User: The target is Enterocin A Immunity, from Lactococcus: MFKSKKNDEKKVEILNSIDKLLHQDVELTIDEKEILLKYKERIQNSKNIEFELIHLRNALLPFVISSKLSEPTLNFYKKIRCAVNTNCCR

The starting binder is this nanobody: QVQLVESGGGLVQAGGSLRLSCAASGRTERIDAVGWFRQAPGKERDIVAAISIDDGFAYYADSVKGRFTISRDNAKNTVYLQMNSLKPEDTAVYYCNAQEEDPSGGKLYQSWGQGTQVTVSS

Here is the predicted structure of the unmutated complex.
């Protein structure tokens, strides 16, 4: 397993972002909460968060295109999509 | 904006196959994802499949996994839905949806096609 200092800092930042979403005033759908809780646990326990971020993006895709995410979760989706894709949207 | 035109719908017997096409025109460079949705009479429009344009990741609803395949041809700006082993319950109007980002980095924008009827007889 290869792990860098930047991966540790990214992991903390991502986990904090997920916690912020889970504890915000805006009510999450059941699907949003289940996905966020699942990937919080997987990222906490993972040495290679890049795979988990790709899987998290993929899990959110059907809800993004169906317009079924809260705005804060949609903004989080945009950030992780740019983190895993070199053609970052601008 | 992006304009979408669906084609390939029709009448087919159960067990048969159809291929739907979604041709995109206009400002297609901002398309992030394309989805196929279907709506049976009296039902809500449900997602069937979606594809991420950047890396080709495909999502399928459980009801179509193993029977339907979504694919892309970026050179033609076209997304396909190959539908195999069709069942009467697949009967619906099928709609293509493209999700694109606002150039200013703001809200996501969606474009819908007009729909194409798929009818599967037993």

How does it sit?

Advisor: It lies against a largely helical face. Numbering sequentially along each chain, binder F37 and I47 in the framework and A50, F57 and Y59 in CDR2 cover target N58, L61, P62, I65 and S66. Binder D55 pairs with target R57, and binder D32 and E101 with target R81. In CDR3, L108 rests against target L74 and K78, while Q110 hydrogen-bonds to target S67 and the I65 backbone. All structures and binding effects here are predictions and may be mistaken.

User: What does the first round's mutation, Q110N, do?

Advisor: Predicted binding is improved, making this the best design so far. The shorter amide gives up glutamine's hydrogen bonds and only grazes target I65 and S67, so the contacts don't explain the gain.

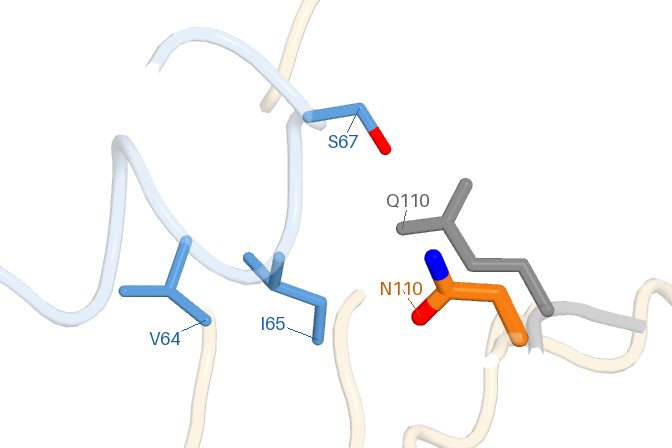
Q110N beside target V64, I65 and S67, with the old side chain gray, the new one orange and target residues blue. These views use one predicted model apiece and draw its polar contacts as dashes; some don't hold up in repeat predictions, and the text doesn't count them.

User: What about A33K/D54G/G106W, across all three CDRs?

Advisor: The variant falls far behind in the prediction and is dropped. It has no reliable pose. Previously, binder A33 skimmed target L61 and I65, D54 bonded to target R57 and N85, and G106's backbone to target K78. Added bulk or lost bonds could be responsible.

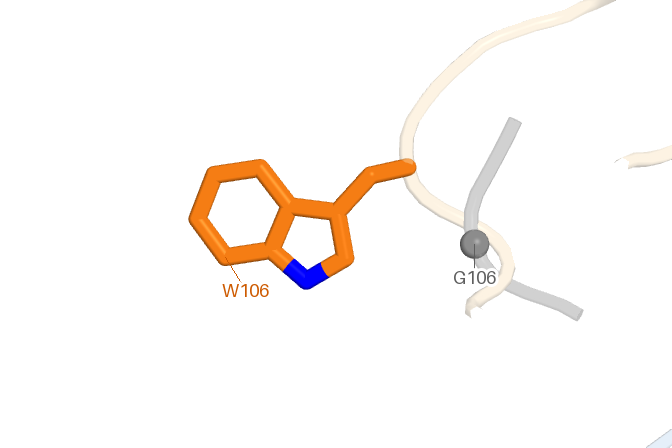
G106W laid onto the earlier pose, with no target residue close enough to draw.

User: And G105D, in CDR3?

Advisor: Predicted binding is unchanged, so G105 stays. Neither residue makes lasting contact with the target, which probably leaves the new charge without a partner.

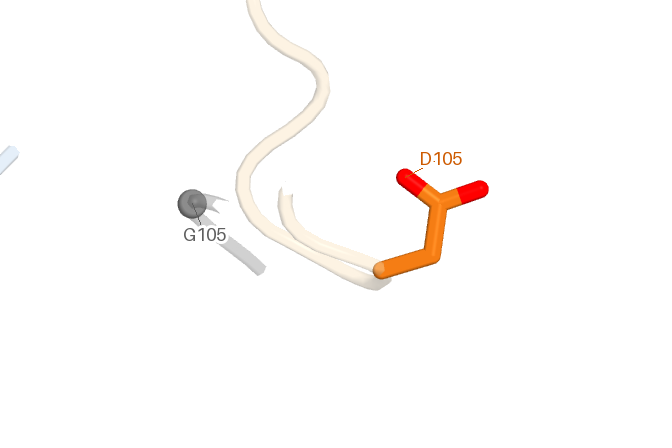
G105D with the old binder laid onto the new pose and no target residue close enough to draw.

User: How does G35L/D55Q/Y59V fare?

Advisor: It is predicted to diminish binding sharply and is discarded. No trustworthy pose emerges. It adds bulk where CDR1's G35 brushed target I65, removes the charge that paired with target R57, and takes away the ring against target P62. Their effects can't be separated.

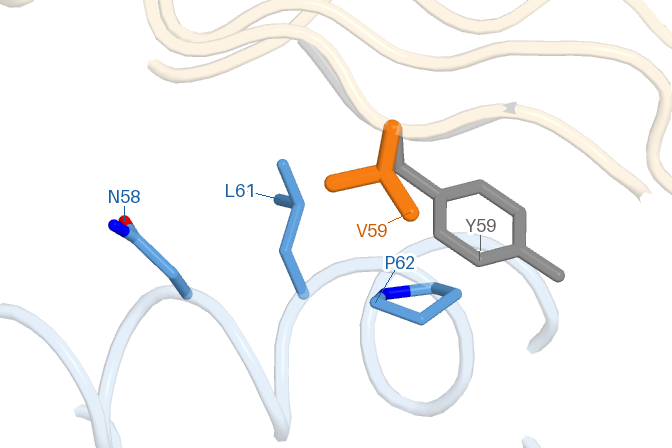
Y59V laid onto the earlier pose, near target N58, L61 and P62.

User: What if D32R reverses a charge in CDR1?

Advisor: The prediction comes out about level, and D32 stays. Aspartate had a salt bridge to target R81 and a hydrogen bond to target Y77. Arginine still lies against R81 despite their like charges, suggesting that this bridge is dispensable.

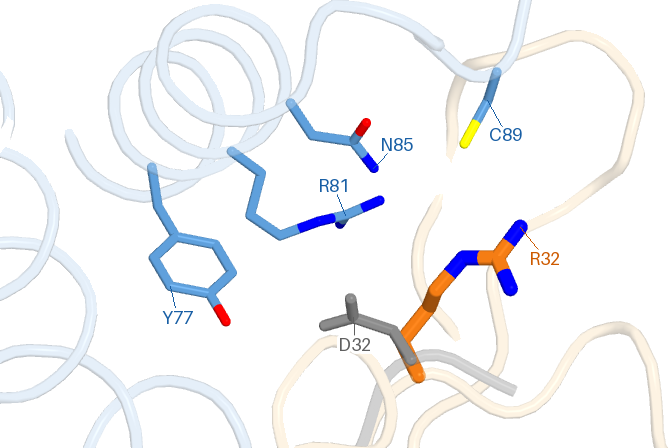
D32R near target Y77, R81 and N85.

User: What happens with F57L/Q99Y/E101F?

Advisor: Predicted binding is essentially unchanged, so none is kept. Binder L57 holds target N58 but loses L61. In CDR3, Y99 extends glutamine's contact with target V64 to I65, and F101 trades a salt bridge for packing against target R81. Gains and losses may cancel.

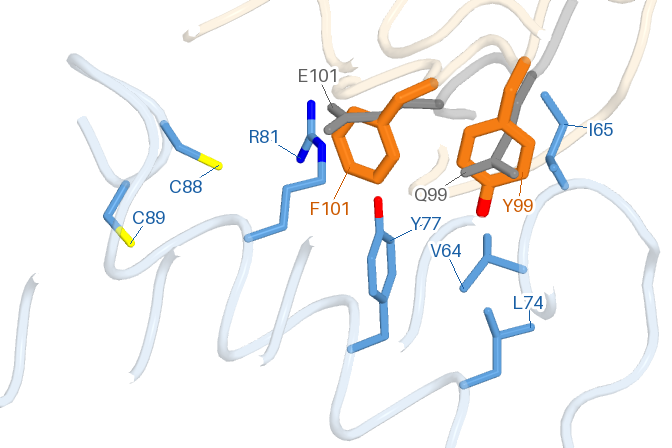
Q99Y/E101F near target V64, I65, Y77 and R81.

User: And F57N alone?

Advisor: Predicted binding is greatly reduced, and F57 stays. Asparagine reaches target N58 but not L61. A small polar group is probably a poor replacement for a ring covering that leucine.

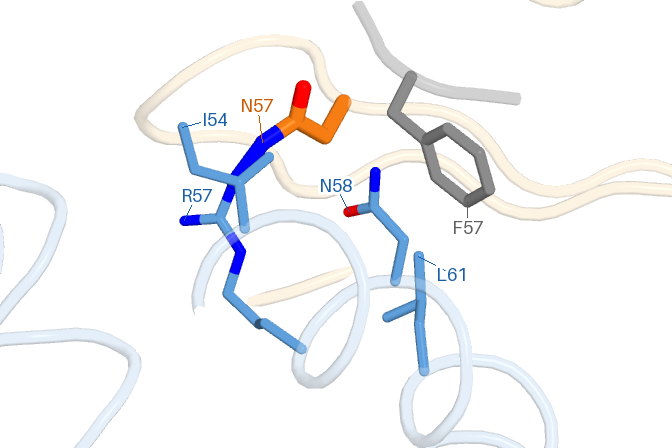
F57N near target R57, N58 and L61.

User: What about the longer amide, F57Q?

Advisor: It comes out far behind in the prediction and is rejected. The model can't settle on a pose, though losing the ring against target N58 and L61 is a plausible cause.

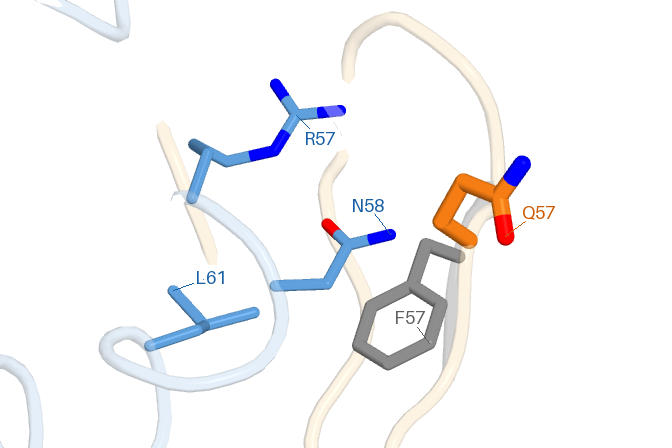
F57Q near target R57, N58 and L61.

User: What does A50L/N97F/L108A do?

Advisor: It is predicted to diminish binding and isn't kept. Binder L50 keeps target L61 but swaps I65 for P62, while CDR3's F97 presses against the I65 that asparagine only grazed. Binder A108 gives up target L74 and K78, and binder F57 slips off target L61. The lost packing may outweigh the new.

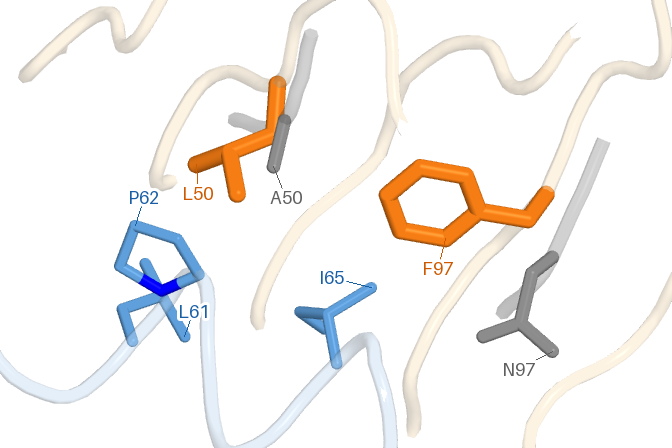
A50L/N97F near target L61, P62 and I65.

User: And Y59F?

Advisor: Predicted binding holds steady, so Y59 remains. Either ring sits against target P62, suggesting that the hydroxyl adds little.

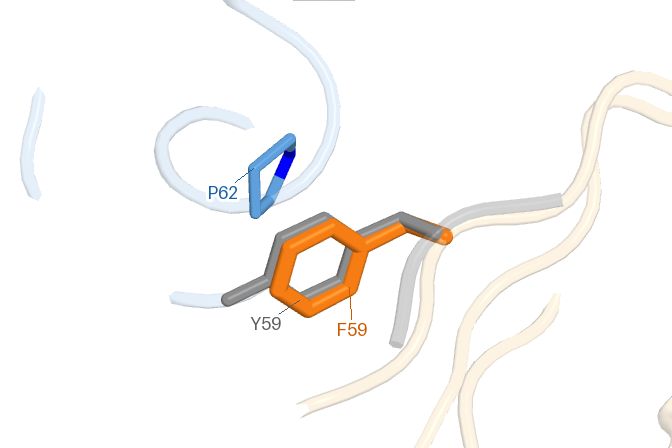
Y59F beside target P62.

User: How about S52G/Y59F/S104K?

Advisor: Predicted binding is sharply reduced, and the set is dropped. Binder F59 still meets target P62, position 104 has no stable contact either way, and G52 loses only serine's light touch on target R57. That hardly explains the fall. Since Y59F alone was neutral, a looser CDR2 or the added positive charge may be involved.

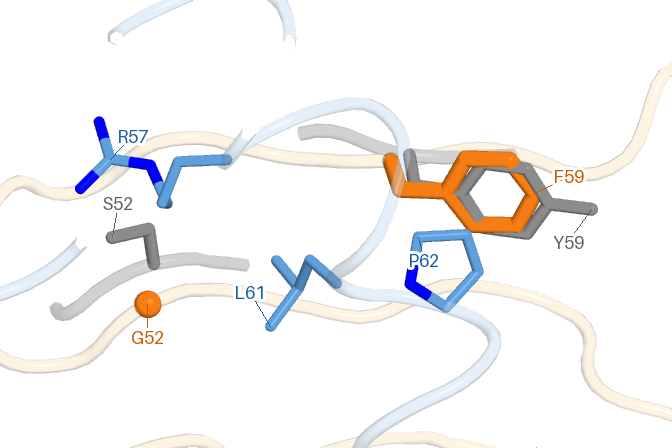
S52G/Y59F near target R57, L61 and P62.

User: What does F57L do by itself?

Advisor: It comes out behind in the prediction, so F57 stays. Leucine keeps target N58 and loses L61, although binder N97 gains contact with target I65. Being hydrophobic seems insufficient without the ring's reach, and the accompanying mutations may have compensated in the earlier combination.

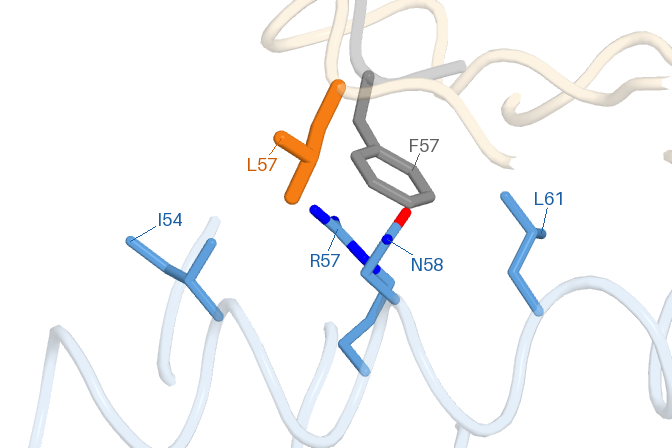
F57L near target R57, N58 and L61.

User: And Y59F/S104E/L108D?

Advisor: Predicted binding is about the same, and nothing is carried forward. Binder F59 keeps target P62, and E104, like serine, finds no partner. Binder D108 loses target L74 but stays against K78 and forms a salt bridge with it, perhaps an even trade.

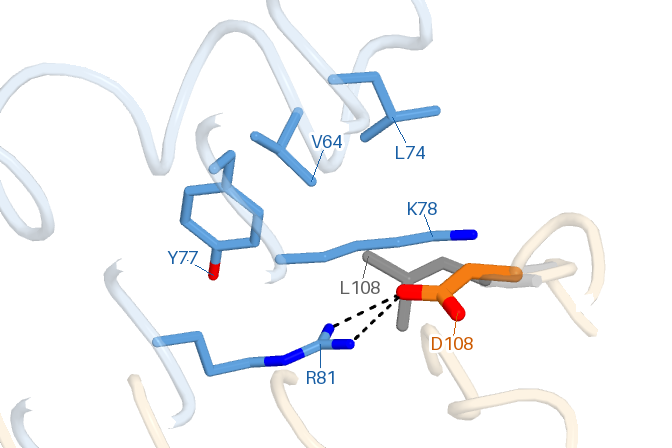
L108D near target L74, Y77 and K78.

User: What about D55N, in CDR2?

Advisor: It leaves predicted binding unchanged, so D55 stays. The salt bridge to target R57 gives way to glancing contacts with I54, R57 and N58. Binder S52 gains a hydrogen bond to that arginine, which may compensate.

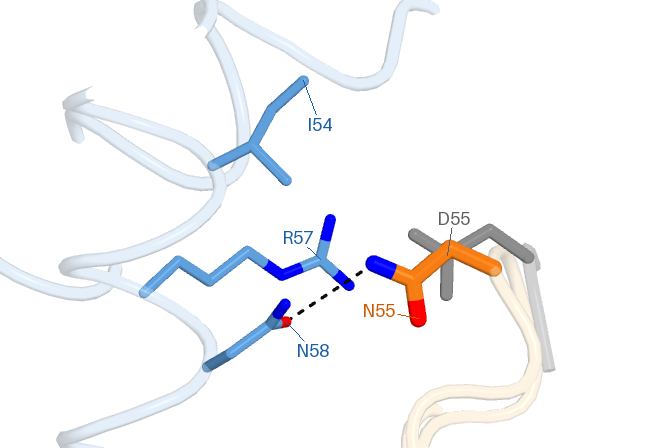
D55N near target I54, R57 and N58.

User: How does N97R fare?

Advisor: It is predicted to boost binding and joins Q110N in the best design so far. Asparagine only brushed target I65, whereas arginine hydrogen-bonds to its backbone and to target S67. Its length probably lets it reach these acceptors at the helix's end. Elsewhere, binder D54 gains a salt bridge to target R81, and binder L108 loses contact with target K78.

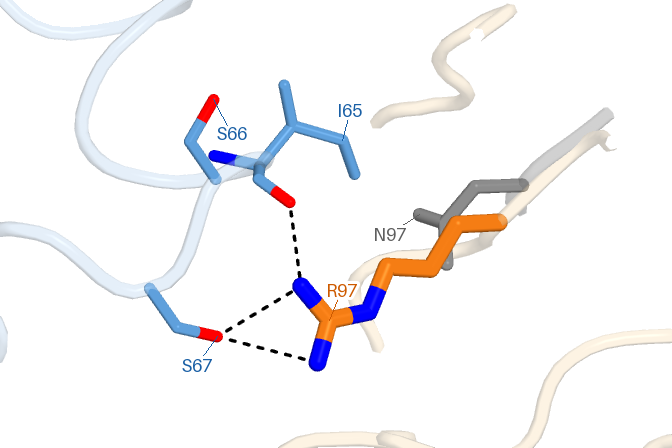
N97R near target I65, S66 and S67.

User: And D32Q/F57Y/Q99T on top of that?

Advisor: It comes out ahead in the prediction, becoming the best design so far. Binder Q32 stays against target R81, with a hydrogen bond replacing the salt bridge. Binder Y57 preserves the ring against target N58 and L61, while the smaller T99 eases off target V64. Binder E101 switches from target R81 to K78, and binder R97 and L108 gain packing against target I65 and Y77, respectively. No single mutation can be credited.

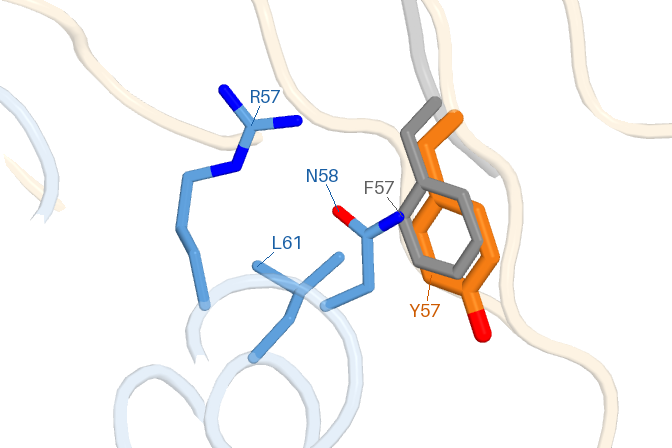
F57Y near target R57, N58 and L61.

User: What does D54S/Y57G/R97N do?

Advisor: Predicted binding is heavily reduced, so all are discarded. Binder S54 exchanges salt bridges to target R57 and R81 for a hydrogen bond to N85. Binder G57 scarcely reaches target N58 and L61, and N97 still touches target I65 but loses arginine's hydrogen bonds. The last two changes fit earlier results, though each one's share is unknown.

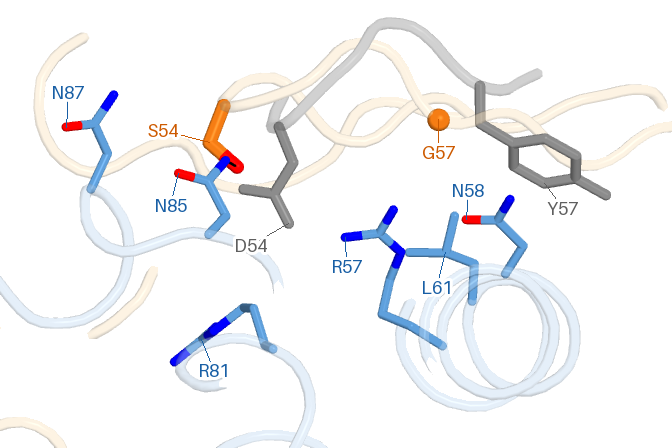
D54S/Y57G near target R57, N58, L61, R81 and N85.

User: Which design is best overall, and what does this target want?

Advisor: The best carries D32Q/F57Y/N97R/Q99T/Q110N and comes out far ahead of the start in the prediction, with a confidently modelled interface: QVQLVESGGGLVQAGGSLRLSCAASGRTERIQAVGWFRQAPGKERDIVAAISIDDGYAYYADSVKGRFTISRDNAKNTVYLQMNSLKPEDTAVYYCRATEEDPSGGKLYNSWGQGTQVTVSS

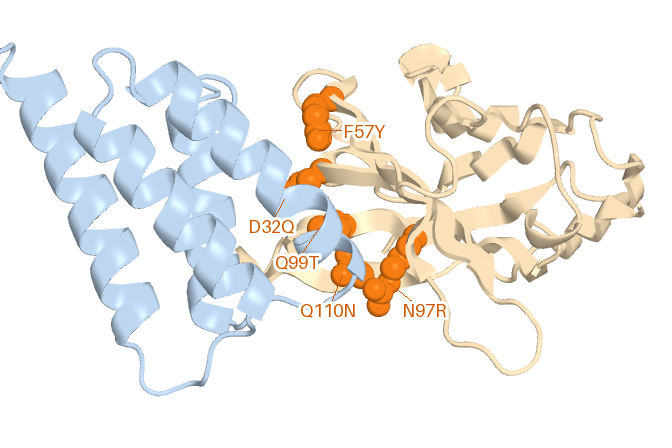
The final complex, with the target pale blue, the binder pale orange and side chains that differ from the start as orange spheres.

The predictions favor covering target L61, P62 and I65 with hydrophobic side chains. That means an aromatic ring at binder 57 and tyrosine or phenylalanine at 59, alongside binder F37, I47 and A50. They also favor arginine at binder 97 and asparagine at 110, which in the final model hydrogen-bond to target S67 and the backbone around V64 and I65.

Target R57, K78 and R81 are met by acidic or polar partners at binder 32, 54, 55 and 101, with binder L108 packing nearby. The charges at 32 and 55 each appear dispensable, while D54 may matter more, though it was only replaced in combinations. Above all, the predictions argue against small, polar or aliphatic replacements for the ring at 57, and they show no benefit from adding charge at binder 104 or 105, which lack steady target contact.